# Building a Minibinder Around a Loop Phenylalanine

A phenylalanine sits on a loop of our target, just after a pair of prolines and not far along the chain from a methionine. The target is an HTH gntR-type domain-containing protein from Salinivibrio, possibly just one domain of it, and the binder is a 77-residue minibinder.

Target sequence: MMQFMVIRQQLLAQIDRGLLAPDKKLPGERQLADTFSTTRVTLREALAVLEAEGRIYRRERRGWFVAPTPCAYDPSQLVDWQHNFSQHGGQFAWLSQKTPMASASVSDQMQLPPFAQVFEGEGLIQIAQLPVGFVRTYLHPDYFPSIWQTGDQATLLNTPADADVYWSSTWEALDSDRASVLAVPAGTPVLMVTREWHIQHAHGGQTIRIDTEWWRQHAVTLCGCSARDA

Starting binder: MEETIELDITEAEAYRIMQDIYDRYDLVRSRQISEDHFEFEFERKDPDGRVIIRVPATVIRDGGRVHLTITVIEEER

Structure prediction before any mutation:
């Protein structure tokens, strides 16, 4: 019998019922061990499983906290990151905004002239100072105004509403740079979502925006619905 | 003063060199002369907005190779 699995299930039930609220500190380990009539070693095993599942996280010298509620979004739609996460207390902020030369791969995908520039943004999404997501955006310069005139995501919202969105997702182990940004160890598996916006021309499709997103476990739920007549 | 560098390199090497130019100078214009022939003009201005350096560059692709010509022209005051 795995006693720590029973304790894990009980803690999770309290979290799911709202008795242990998102973003709130858990009772101390001693109190929890007493509550479950168990040892601190067994309790730490249960907490380690919950941490690995993304349901709790540790803040240095402050103990354990309940992870934020997953934020849902439809990957086939334009997403306003600031608005989408605001009801969870989240914030979007640019870490960098550049106009580099497009790589050969990006240039081919976006049908840019070789050696042309592309707009590149790297943004972070945080909830209660926990980094939950990192987004890298490439924007085709001919289809977006100069995006670096402001410090917000307003230019992303200029994405044409009639653009088709092609998306995919996979689990990926983070390299050291992205792991550092998300405050997790290198090699931590995260959900990677790639989204491409295409517009249609007489001569075929044109990719005008490419997003790559890296999400902490339990950060997002990808969901959508079938389109219906408005 | 004017110095010209002509290179016969891989496309990957050309991207690295052009990235360095983009990092050092500002793009003024670019043109596609043909399917595999591109021309660029970069510049650097002093704090007063006067152009002090011009850097025309020509890229000619030939299969996996690139003929890259870069000229650095320092303007006289």
């Amino acid at each position: 019998m795995m006693q720590f699995m029973v304790i894990r299930q009980q803690l999770l039930a309290q979290i799911d019922r709202g008795l242990l609220a998102p973003d709130k500190k858990l009772p101390g380990e001693r109190q929890l061990a007493d509550t479950f009539s168990t040892t601190r070693v067994t309790l730490r095993e249960a907490l380690a499983v919950l941490e690995a599942e993304g349901r709790i996280y540790r803040r240095e010298r402050r103990g354990w906290f309940v992870a934020p509620t997953p934020c849902a979004y439809d990957p086939s739609q334009l997403v306003d990151w600031q608005h989408n996460f605001s009801q969870h207390g989240g914030q979007f902020a640019w870490l960098s905004q550049k106009t580099p030369m497009a790589s050969a791969s990006v240039s081919d995908q976006m049908q840019l002239p070789p050696f042309a520039q592309v707009f590149e943004g790297e943004g972070l999404i945080q909830i209660a100072q926990l980094p939950v997501g990192f987004v890298r955006t490439y924007l085709h310069p001919d289809y977006f105004p100069s995006i670096w005139q402001t410090g917000d995501q307003a230019t992303l919202l200029n994405t044409p509403a009639d653009a088709d969105v092609y998306w995919s997702s996979t689990w990926e182990a983070l390299d050291s740079d992205r792991a550092s940004v998300l405050a997790v160890p290198a090699g931590t598996p995260v959900l990677m979502v790639t989204r491409e916006w295409h517009i249609q021309h007489a001569h075929g499709g044109q990719t005008i925006r490419i997003d790559t997103e890296w999400w902490r476990q339990h950060a997002v739920t990808l969901c959508g619905c079938s389109a219906r007549d408005a | 003063m004017e110095e010209t560098i002509e290179l016969d390199i891989t496309e990957a090497e050309a991207y690295r060199i052009m990235q360095d130019i983009y990092d050092r100078y500002d793009l003024v214009r670019s043109r596609q002369i043909s399917e595999d022939h591109f021309e660029f003009e970069f510049e650097r201005k002093d704090p007063d907005g006067r152009v002090i350096i011009r850097v025309p560059a020509t890229v000619i692709r030939d299969g996996g190779r690139v003929h890259l010509t870069i000229t650095v022209i320092e303007e006289e005051r």

The phenylalanine is the target's F115. The binder initially surrounds it with A14, Y15, M18 and Y22 from its first helix, and F40 and V59 from its strands. The helix also covers the target's M101, while binder residues F38 and R61 rest against the target's P114.

All structures here are computational predictions, and every outcome comes from scoring their interfaces, with nothing measured. Each variant is built on the current lead, the best design so far, and compared with it.

## The helix and strands around F115

What does Y22T/R61E do, changing both the binder's first helix and its fourth strand? It is predicted to diminish binding. In the lead, Y22 lies against the target's M101, F115 and Q117 and hydrogen bonds to the F115 backbone, while R61 leans on P114. The variant has no reliable placement on the target. Threonine lacks tyrosine's reach, and glutamate shortens the side chain at 61 and reverses its charge, so either replacement could be responsible.

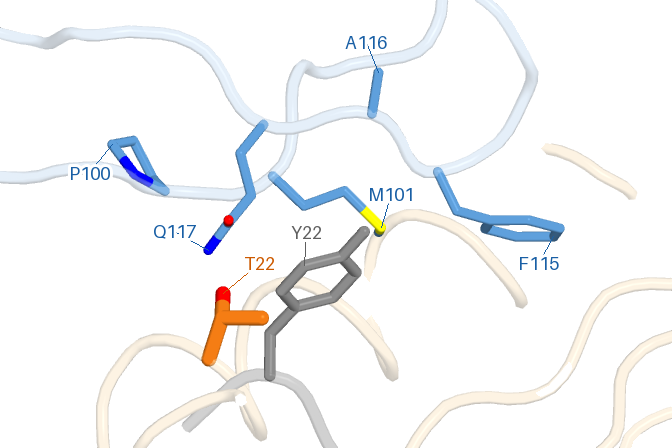
Y22T near the target's M101, F115 and Q117, with the old side chain in gray, the new one in orange and target residues in blue. Throughout, dashed lines are the polar contacts of just the one model drawn; the text follows the consensus of the predictions, so the two can differ.

How does I33M, in a binder loop, compare? It is essentially level by the score. Neither isoleucine nor the more flexible methionine keeps consistent contact with the target here. Binder Y22 loses its packing against F115 at no apparent cost, and the starting design remains the lead.

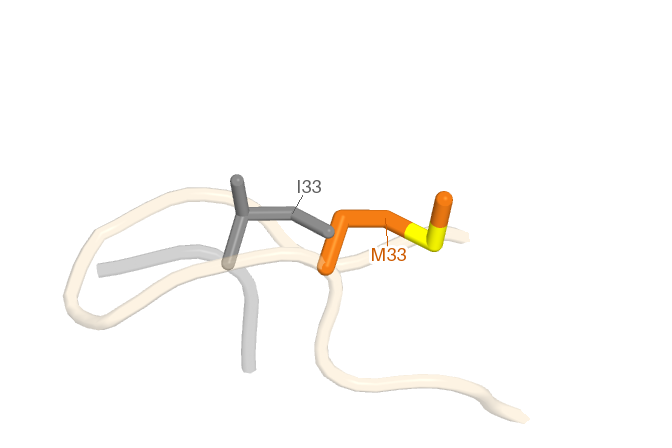
I33M, with no target residue near enough to be drawn.

What about V59L, on the fourth strand? This variant is a poorer predicted binder. Valine sits against the target's F115, and with leucine the model cannot settle on a binding position. Both are hydrophobic, so the difference may lie in shape: leucine branches farther from the backbone and may fit awkwardly beside the ring.

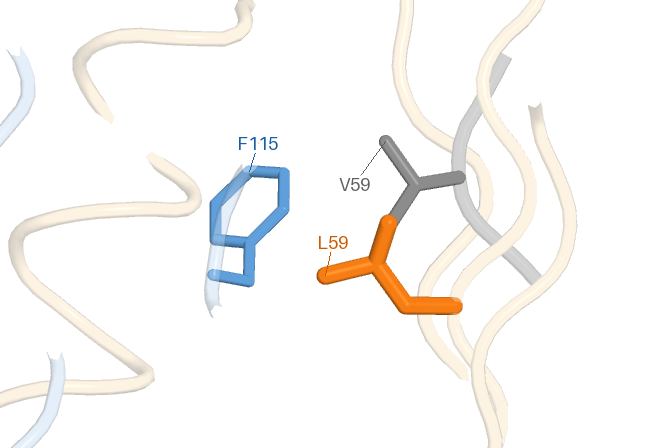
V59L beside the target's F115.

And R61N, farther along that strand? It is computed to be unfavorable. Arginine rests on the target's P114, whereas the asparagine variant has no trustworthy docked structure. A long side chain can lay its hydrocarbon stem along a proline ring, which short, polar asparagine does poorly. That reading also fits the variant containing R61E.

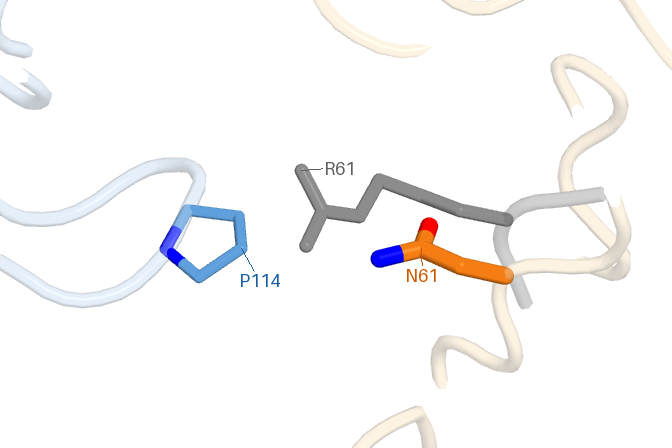
R61N beside the target's P114.

## The binder surface near the prolines

What happens with S34T/F38G, in the loop and the third strand? The variant is far superior by the score. S34 has no lasting target contact and F38 presses on P114. Afterward, T34 only grazes P114, and G38 only brushes P113 and P114.

The binder also shifts position. Its S30 now meets P113, and its Y22 gains contact with A116 and moves its hydrogen bond from the backbone of F115 to that of Q117. Binder Y15 leaves A104, and Q19 leaves M101. Removing a bulky ring may let the binder seat differently against the prolines, though neither replacement is tested alone. Both carry forward in the new lead.

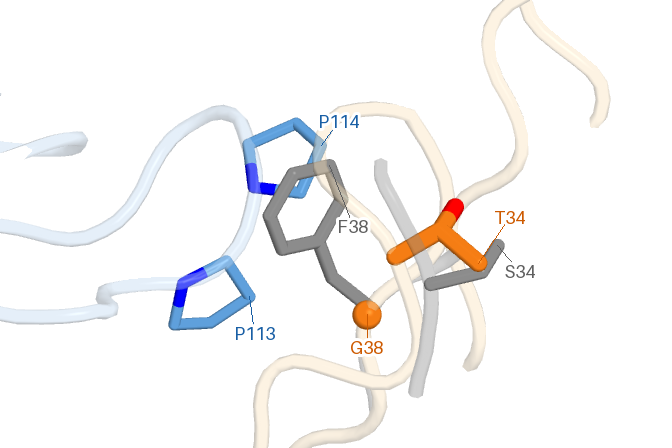
S34T/F38G near the target's P113 and P114, with the old binder overlaid on the new pose.

How does the neighboring loop position respond to E35L? The replacement is predicted to diminish binding sharply. Glutamate makes only glancing contact with the target's P114, yet with leucine no dependable complex emerges. So light a contact hardly explains the result, though the loop may need a polar residue here.

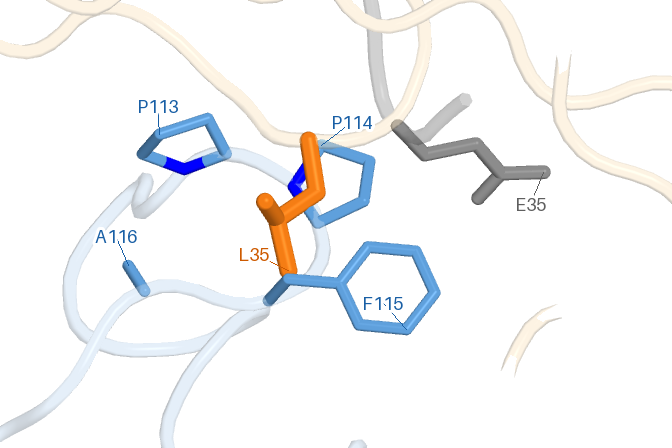
E35L overlaid on the earlier pose, near the target's P113, P114, F115 and A116.

What comes of S30A/Q32G, in the second strand and the loop after it? The pair is computed to be strongly unfavorable. In the lead, S30 sits against the target's P113, and Q32 runs along Q111, L112 and P113, hydrogen bonding to the L112 backbone. The variant's placement is uncertain. Alanine drops a hydroxyl, while glycine removes a whole side chain and may loosen the loop, but their effects cannot be separated.

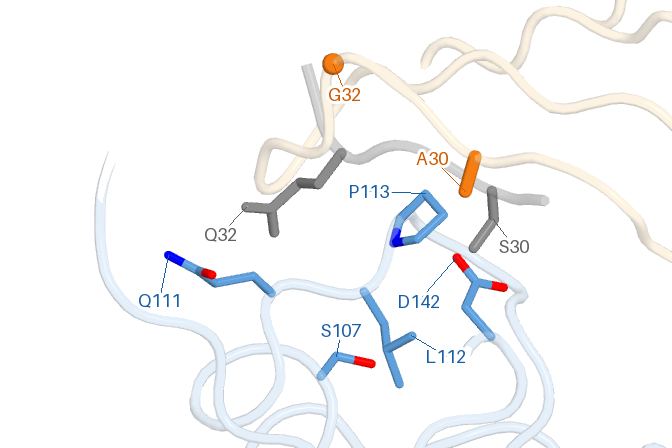
S30A/Q32G overlaid on the earlier pose, near the target's Q111, L112 and P113.

How does E39N fare on the third strand? It is far inferior by the score. E39 just skims the target's P113, and the shorter, uncharged asparagine leaves the binder without a convincing position. The contacts offer little explanation.

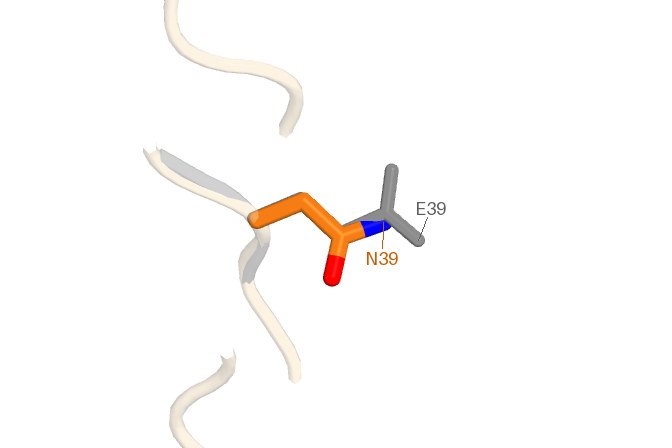
E39N overlaid on the earlier pose, with no target residue in drawing range.

And E39M, at the same position? This too is a much poorer predicted binder, with the faint P113 contact giving way to an unreliable docking. Methionine has roughly glutamate's length, so shortening alone cannot account for both results. Both replacements remove a negative charge, which may matter to the binder's own structure or its approach to the target.

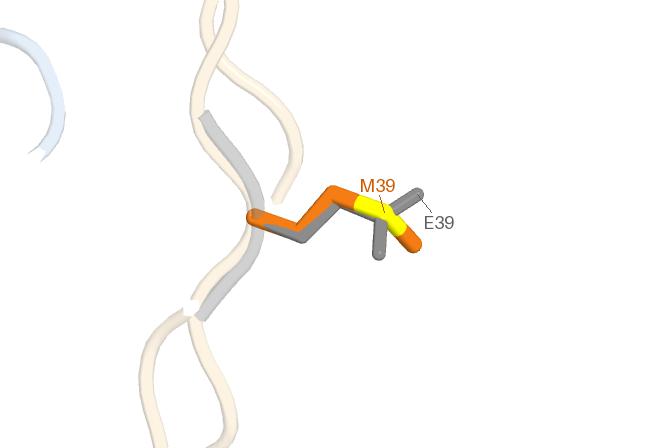
E39M overlaid on the earlier pose, with no target residue close enough to show.

## The F115 pocket and the nearby loop

What is the effect of V66L, on the binder's fifth strand? It is computed to be highly unfavorable. V66 lies against the target's F115, and the leucine variant cannot be placed with confidence. Valine is compact and well suited to strands, so a longer side chain may crowd the pocket that holds the ring.

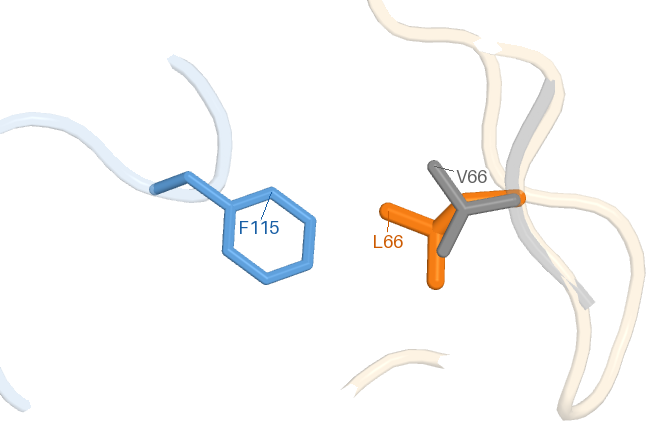
V66L overlaid on the earlier pose, beside the target's F115.

Back in the loop, what does E35V do? It is predicted to diminish binding greatly. Again, glutamate's slight touch on the target's P114 gives way to an uncertain complex. Two differently shaped hydrophobic residues now share this result, suggesting that glutamate's charge or polarity matters more than its direct contact.

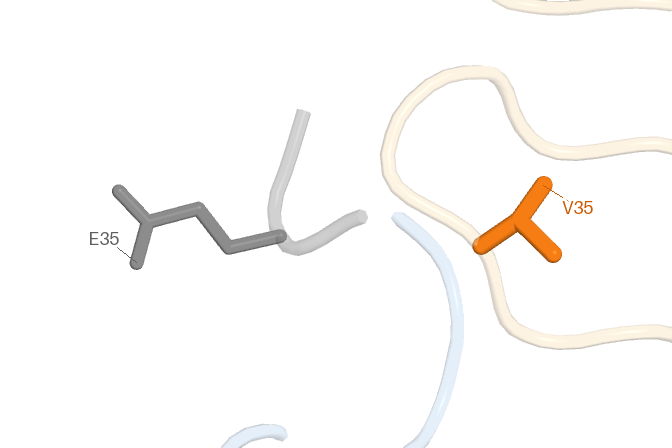
E35V overlaid on the earlier pose, with no target residue near enough to appear.

What about A14R, in the first helix? The variant is a far poorer predicted binder. Alanine's methyl group sits directly against the target's F115, and with arginine no credible binding arrangement appears. A long, charged side chain probably has no room in this snug, nonpolar spot.

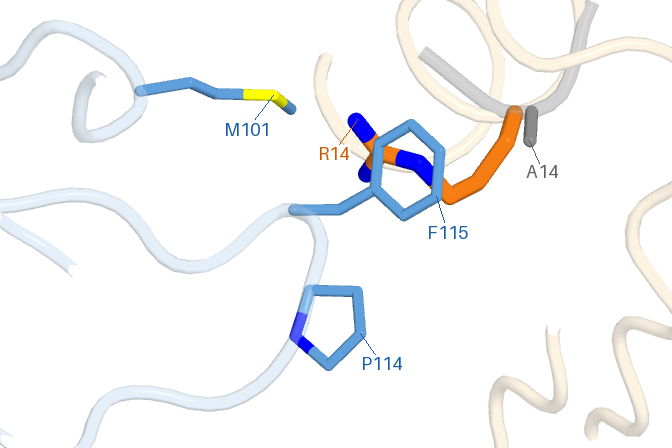
A14R overlaid on the earlier pose, near the target's M101, P114 and F115.

How does V59F turn out on the fourth strand? It is predicted to boost binding. Where valine contacts only the target's F115, phenylalanine spans P114 and F115, and the binder shifts again. Its Y15 regains A104 and hydrogen bonds to the F115 backbone, and its M18 meets M101. Meanwhile, Y22 gives up A116 and the hydrogen bond to Q117, and S30 leaves P113.

A flat aromatic ring suits both proline and phenylalanine, and it may use space opened by F38G. Leucine was tried with F38 still present, so the two results could reflect shape, context or both. V59F joins the lead.

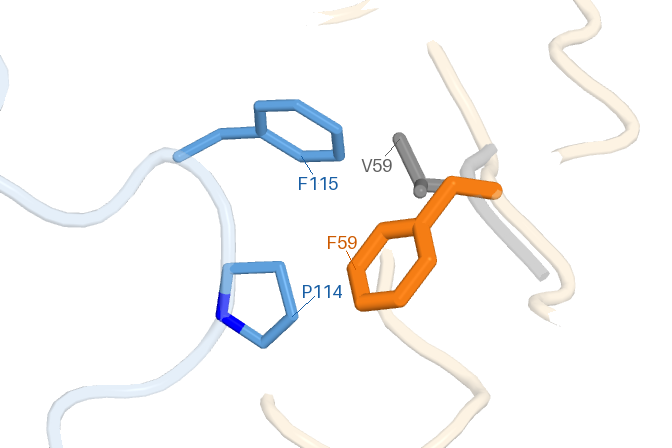
V59F beside the target's P114 and F115, with the old binder overlaid on the new pose.

What follows from A14Y/V66I, in the first helix and fifth strand? The combination is markedly inferior by the score. In the lead, A14 is set against the target's F115 and V66 now only brushes it, while the variant has no well-supported position. Both replacements add bulk near the ring. Crowding would fit A14R and V66L as well, but neither new residue can be singled out.

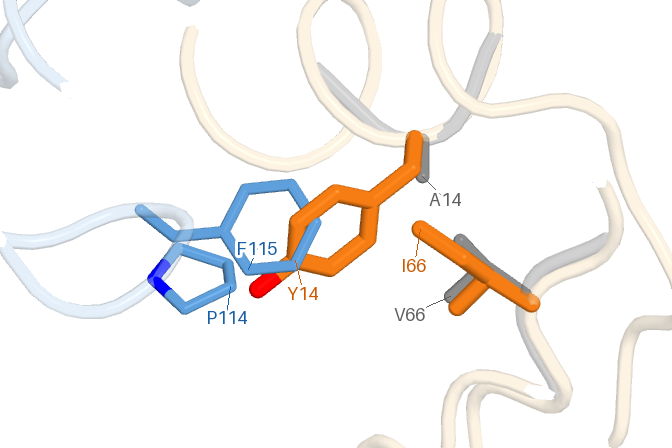
A14Y/V66I overlaid on the earlier pose, near the target's P114 and F115.

What does I33M do in the loop of the current lead? This time it is computed to be favorable. Isoleucine has no persistent target contact, but methionine settles against the target's P113 and A116, while binder Q32 lets go of P113. The intervening shifts have probably brought this nonpolar patch within reach of a long, flexible side chain. A replacement that is neutral in one design can thus matter in another, and I33M is kept.

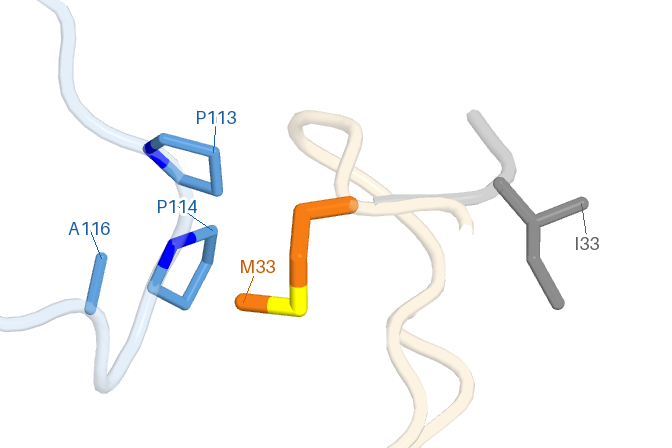
I33M near the target's P113, P114 and A116, with the old binder overlaid on the new pose.

## What this target wants

The best design overall carries I33M/S34T/F38G/V59F. It is a far better predicted binder than the start, and its interface is modelled with confidence.

Final binder: MEETIELDITEAEAYRIMQDIYDRYDLVRSRQMTEDHGEFEFERKDPDGRVIIRVPATFIRDGGRVHLTITVIEEER

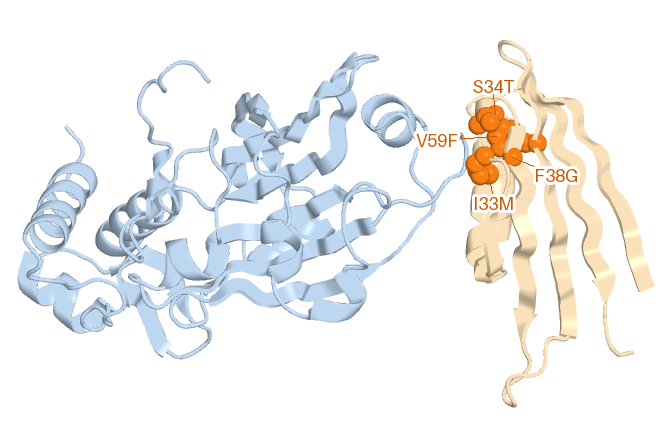
The final complex, with the target in pale blue, the binder in pale orange and side chains that differ from the start as orange spheres.

The predictions favor a close-fitting hydrophobic pocket for the target's F115, formed by binder residues A14, Y15, M18, F40, F59 and V66. Within it, they prefer a tiny side chain at 14, compact valine at 66 and an aromatic ring at 59. The binder's helix covers the target's M101 with Y15, M18, Q19 and Y22. Its tyrosines reach farther, Y15 to S103 and A104, and Y22 to the F115 backbone and to Q117, which binder L27 also contacts.

At the target's prolines, the models favor F59 and the long R61 against P114, and flexible M33 across P113 and A116, in a binder that has glycine at 38 together with threonine at 34. They argue against extra bulk at 14 or 66, a short polar residue at 61, and trimming S30 and Q32 together. They also favor keeping the binder's glutamates at 35 and 39, even though these make little contact with the target.